# Fitting a helical minibinder to dihydroneopterin aldolase

This site on 7,8-dihydroneopterin aldolase from Chlorobiaceae poses a problem of mixed chemistry. A binder must cover exposed aromatic and aliphatic groups while accommodating both arginines and glutamates nearby. All structures and binding effects here are computed predictions, not experimental findings.

Target: MKLHHRSCIRLVNAVFYARHGVHEEERRLGGRYEVDAELFFDSTEAAAADDLLKTIDYGQAYTIISEVMIAGEPAALIETLAARAAARLIEELALAEKVTVKVRKRALPLGGLCDYAEAEHVIERH

Starting 75-residue binder: GPNRELRRLIRRLRAVIEAGDNDELYVTLWEQIRVAIVRHKNLEPALREEGEALIEEQRDEFVRRLDRYLRAKRQ

Modelled complex:
Amino acid sequence: MKLHHRSCIRLVNAVFYARHGVHEEERRLGGRYEVDAELFFDSTEAAAADDLLKTIDYGQAYTIISEVMIAGEPAALIETLAARAAARLIEELALAEKVTVKVRKRALPLGGLCDYAEAEHVIERH
Amino acid sequence: GPNRELRRLIRRLRAVIEAGDNDELYVTLWEQIRVAIVRHKNLEPALREEGEALIEEQRDEFVRRLDRYLRAKRQ
Repeated sequence: MKLHHRSCIRLVNAVFYARHGVHEEERRLGGRYEVDAELFFDSTEAAAADDLLKTIDYGQAYTIISEVMIAGEPAALIETLAARAAARLIEELALAEKVTVKVRKRALPLGGLCDYAEAEHVIERH
Repeated sequence: GPNRELRRLIRRLRAVIEAGDNDELYVTLWEQIRVAIVRHKNLEPALREEGEALIEEQRDEFVRRLDRYLRAKRQ
């Protein structure tokens, strides 16, 4: 019996200091952003051989996210950051079949108690 | 009010800077000052400028202390 293998590589709570937001002051001052990424892929060949070329390089995934968050154009919305990161991950990591990116913004100017706001973006190959 | 609270936050952050060891409180106070500046548009101009100057002066230290706090928390 031949088995089909599917795996997920996760980056959990990557933390960045970055200059985004709707308000000019928050872009000027910067703030803390937290990012999760999930990268699903067919791991049938990787399961048969311990080979980096047959799996997703999570170091490359981290670099892509860092470039979006720090080196990329400022964004007003965390939804935009999540979408940009997901788009680059699916485009540049050819093995990825599905990508989920969550972006969290902490210390919100809401006037009440709230730990963070989070946006999630999902891209799947068909 | 917002001016009194921002003065209190600034005083507290300066004390934590001088003390040197409470990274969690440091990060919290830095972020609370940032929130106050973003949320309240009608702060006294000199007070807003003092708060913004402090936050910008502390940018690199905030990044360092946040990293240190998160590494300790993850152990």

The binder meets the site with its second and third helices. Each candidate carries substitutions in the binder and is compared with the parent sequence, the best design so far.

## R34K and V38S

R34K with V38S is predicted to be far worse than the parent sequence, with no reliable docking. In helix 2, Arg34 pairs with target Glu26 and hydrogen-bonds to the target's Gly30 backbone, while Val38 rests against its His23, Glu25, Glu26 and Pro109. Lysine offers fewer hydrogen bonds and serine less nonpolar surface; either could matter.

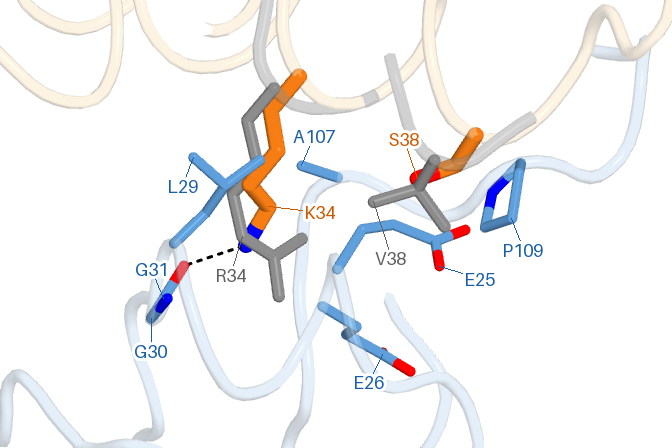
R34K and V38S near target Glu26, Gly30 and Pro109, with old side chains gray, new ones orange and target residues blue. The close-ups each come from a single predicted structure, whose polar contacts are dashed; the text goes by what most predictions agree on, which may be fewer bonds.

## E31A and R39L

The E31A/R39L variant is expected to bind far worse, and its placement is uncertain. Alanine cannot replace Glu31's salt bridge to target Arg32, and branched leucine may fit poorly where Arg39 lies along target Pro109 and Gly111.

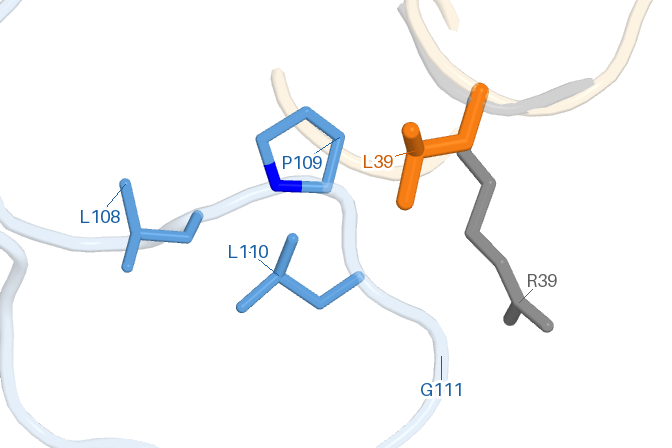
R39L, overlaid on the earlier pose, beside target Pro109 and Gly111.

## W30G and K41V

With W30G and K41V, predicted binding ranks alongside the parent sequence, which stays. Trp30 loses its contact with target Tyr17, loop residue Lys41 its salt bridge to target Glu25, and Arg34 its pairing with target Glu26. These interactions appear dispensable here, though the contacts don't show why.

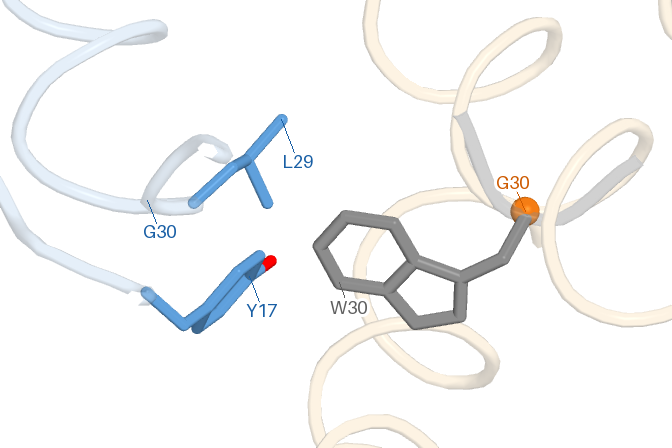
W30G near target Tyr17 and Leu29.

## K41L and F62S

For K41L with F62S, modelled binding is far weaker, and no dependable pose emerges. Lys41's charge has just proved expendable, so suspicion falls on replacing Phe62, whose ring meets target Tyr17 from helix 3.

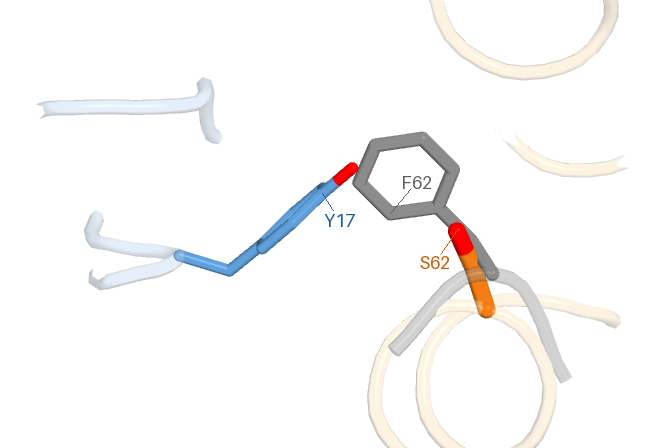
F62S beside target Tyr17.

## I37P and V63A

The predicted affinity of I37P/V63A comes out far behind, without a trustworthy complex. Ile37 covers target Leu29, and Val63 touches target Tyr17. Proline probably distorts helix 2, while alanine shortens a hydrophobic contact.

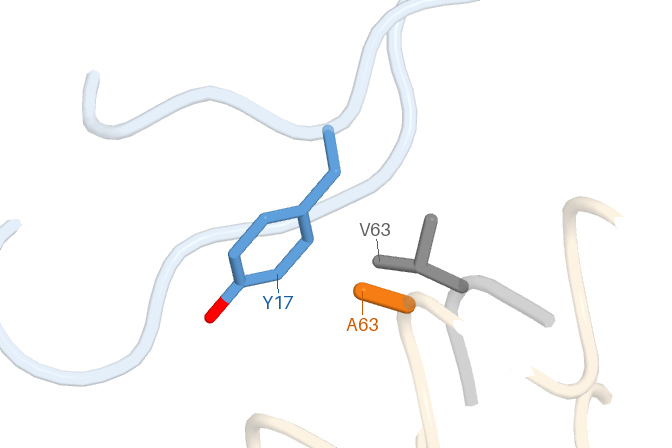
V63A beside target Tyr17.

## R39M

R39M computes as about equivalent to the parent sequence and is not kept. Methionine retains arginine's contacts with target Pro109 and Gly111, suggesting that a long, flexible chain matters more than charge. Binder Arg34 shifts its hydrogen bond from the target's Gly30 backbone to that of Ala107.

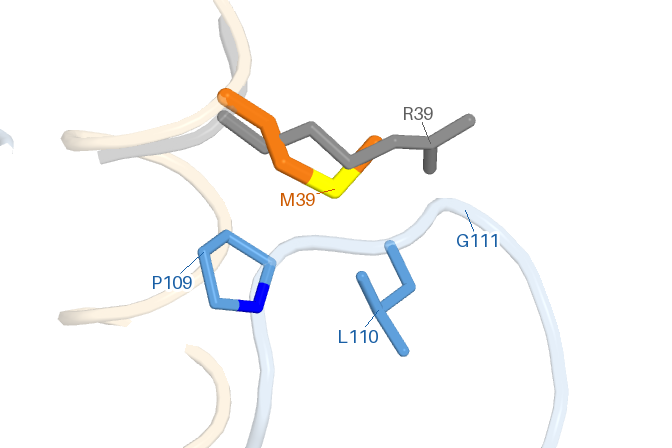
R39M against target Pro109, Leu110 and Gly111.

## R59E

The R59E variant is predicted to bind better and becomes the parent sequence. In helix 3, Arg59 puts a positive charge close to target Arg19. Glutamate forms a salt bridge there and still touches target Tyr17, so the gain likely comes from turning repulsion into attraction.

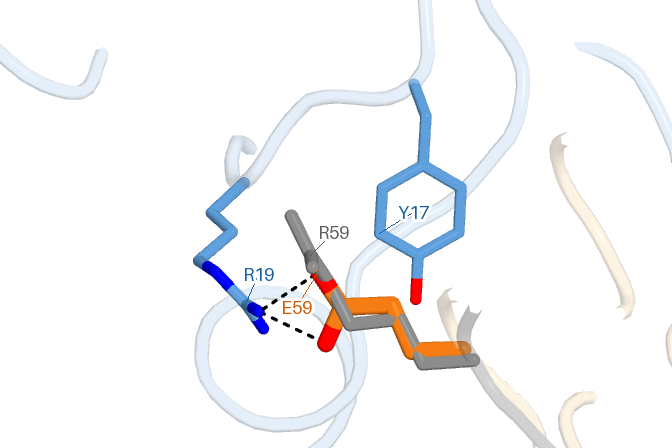
R59E beside target Tyr17 and Arg19.

## I37L and E52D

With I37L and E52D, the binder likely ranks below the parent sequence. Leu37 keeps isoleucine's contact with target Leu29 but loses the one with Glu25. The shorter Asp52 still pairs with target Arg28. Even conservative substitutions may disturb the fit against this target helix.

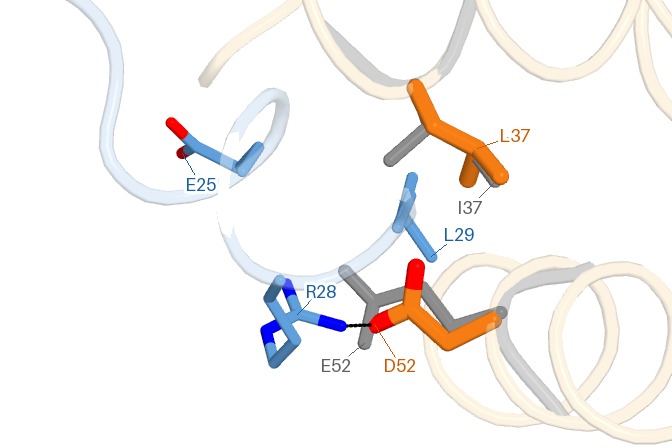
I37L and E52D near target Glu25, Arg28 and Leu29.

## N22D and W30Y

For N22D with W30Y, computed binding is stronger, and both carry forward. Tyr30 preserves tryptophan's packing against target Tyr17 and adds a hydrogen bond to it, a plausible source of the gain. Binder loop position 22 makes no lasting target contact either way, but an indirect contribution remains possible.

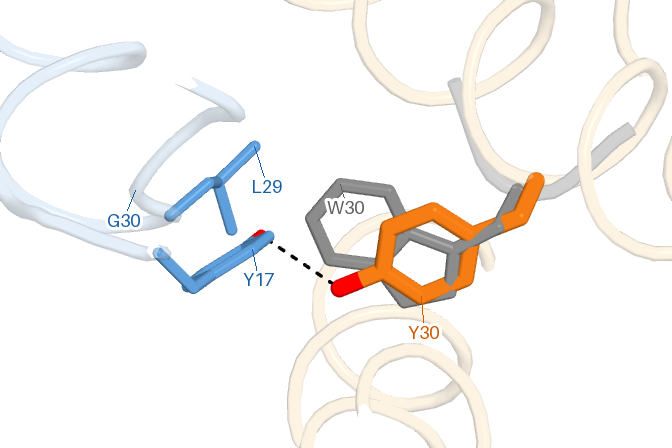
W30Y near target Tyr17 and Leu29.

## E31Y

The expected affinity of E31Y falls far behind, and the binder has no convincing placement. Glu31 pairs with target Arg32 and sits against target Ala107. Tyrosine removes the charge and adds bulk. Since E31A also appears in a much poorer candidate, the lost salt bridge is the simpler explanation.

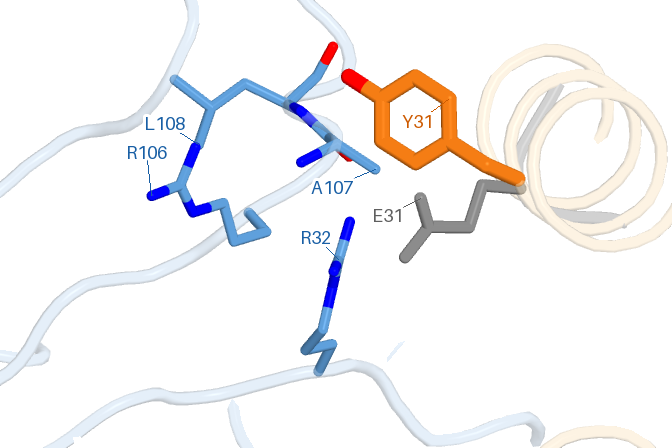
E31Y, overlaid on the earlier pose, near target Arg32 and Ala107.

## R48S and E59G

R48S with E59G is predicted to be far worse. Two salt bridges from helix 3 disappear: Arg48 to target Glu25, and Glu59 to target Arg19. Binder positions 59 and 63 also lose touch with target Tyr17, perhaps because glycine loosens the helix.

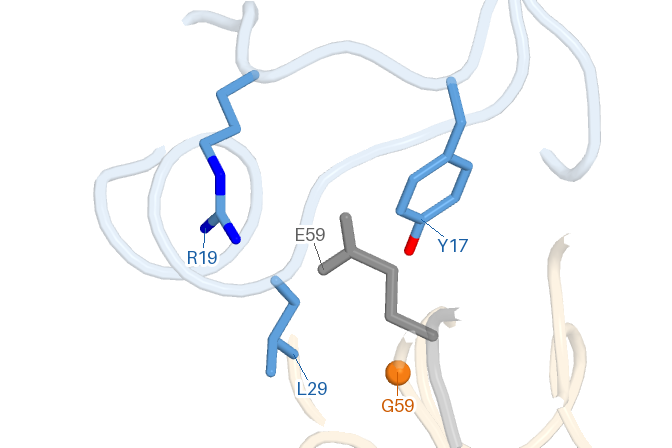
E59G near target Tyr17 and Arg19.

## R34I and R39M

The R34I/R39M variant is modelled to bind better and becomes the parent sequence. Ile34 gives up arginine's hydrogen bond to target Gly30 but keeps its contact with target Leu29. Met39 adds target Leu110 to the existing Pro109 and Gly111 contacts.

Nonpolar chains plausibly suit these surfaces because they cost less to remove from water. R39M alone is neutral in an earlier parent, which hints at Ile34 or the combination without proving either.

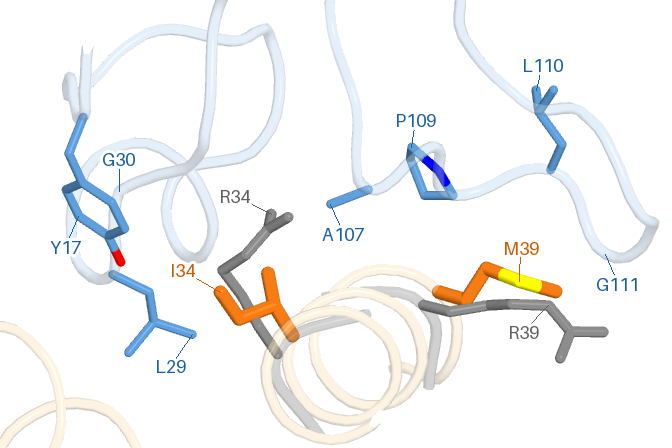
R34I and R39M near target Leu29, Pro109, Leu110 and Gly111.

## V27Y and V63W

With V27Y and V63W, predicted binding ranks far below the parent sequence. Binder position 27 only grazes target Arg32, before and after. Trp63 extends valine's contact with target Tyr17 to Val15 and Phe16. Added contacts don't explain a loss, though either larger ring could strain the packing.

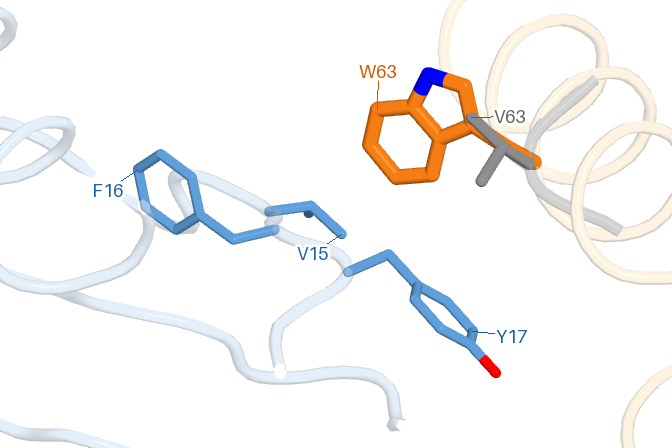
V63W against target Val15, Phe16 and Tyr17.

## Y30Q and L66F

For Y30Q with L66F, computed binding is far weaker. Gln30 loses the hydrogen bond to target Tyr17 and hardly reaches it, while binder Glu59 and Val63 lose contact with it too. Phe66 adds target Val15 to leucine's Arg32 contact, and binder Glu56 gains a salt bridge to target Arg28, but these do not compensate. Glycine is tolerated at position 30 earlier, so crowding by Phe66 may contribute.

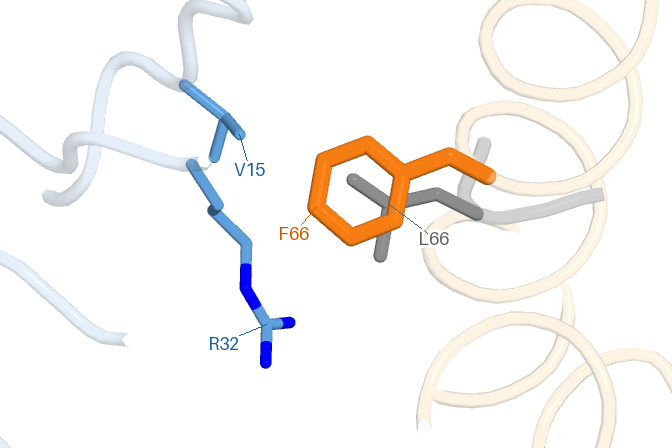
L66F beside target Val15 and Arg32.

## I55S and L66W

The modelled affinity of I55S/L66W comes out far behind, with docking unresolved. Serine removes Ile55's hydrophobic cover for target Leu29, and tryptophan may be too large for Leu66's place against target Arg32.

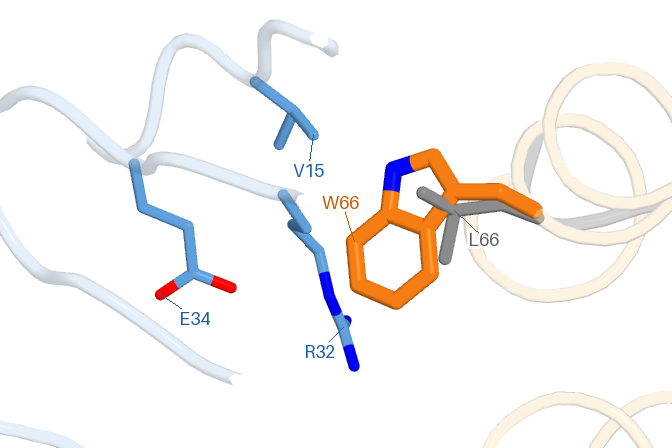
L66W, overlaid on the earlier pose, near target Val15 and Arg32.

## F62Q

F62Q is predicted to be far worse than the parent sequence. Phe62 lies against target Tyr17, whereas glutamine makes only glancing contact. This single substitution supports the suspicion about F62S: a polar side chain seems a poor replacement for that ring.

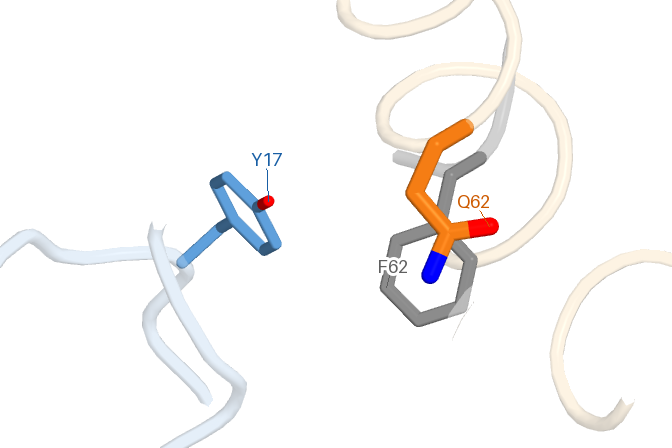
F62Q beside target Tyr17.

## What this target wants from a binder

The best design carries N22D, W30Y, R34I, R39M and R59E. It is predicted to bind far better than the start, with a confidently modelled interface.

Final binder: GPNRELRRLIRRLRAVIEAGDDDELYVTLYEQIIVAIVMHKNLEPALREEGEALIEEQEDEFVRRLDRYLRAKRQ

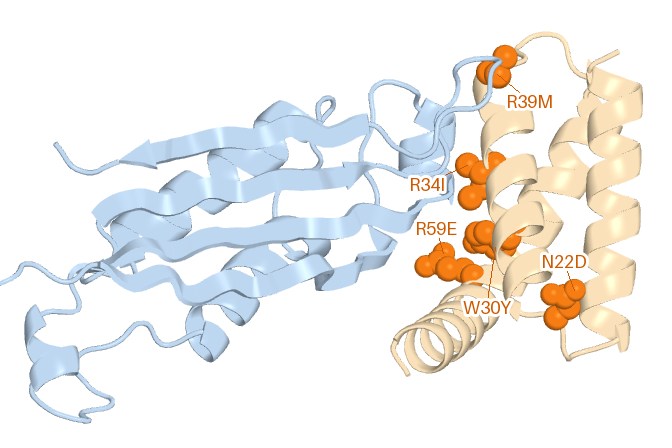
The final complex, with the target pale blue, the binder pale orange and side chains changed from the start as orange spheres.

The predictions favor surrounding target Tyr17 with an aromatic Phe62, a compact Val63 and a hydrogen-bonding Tyr30. Binder Ile34, Ile37 and Ile55 supply aliphatic cover for target Leu29. Val35, Val38 and the flexible Met39 do the same for the target loop from Ala107 to Gly111, while Leu66 and Leu70 rest on target Arg32 and Val15.

They also favor complementary charges: binder Glu31, Glu52 and Glu59 opposite target Arg32, Arg28 and Arg19, and binder Arg48 opposite target Glu25.

Single substitutions give the clearest predicted warnings: avoid a positive charge at 59, a bulky neutral ring at 31 and a polar replacement at 62. Paired substitutions argue more tentatively against proline in helix 2, serine at 38 or 55, and large aromatics at 63 or 66.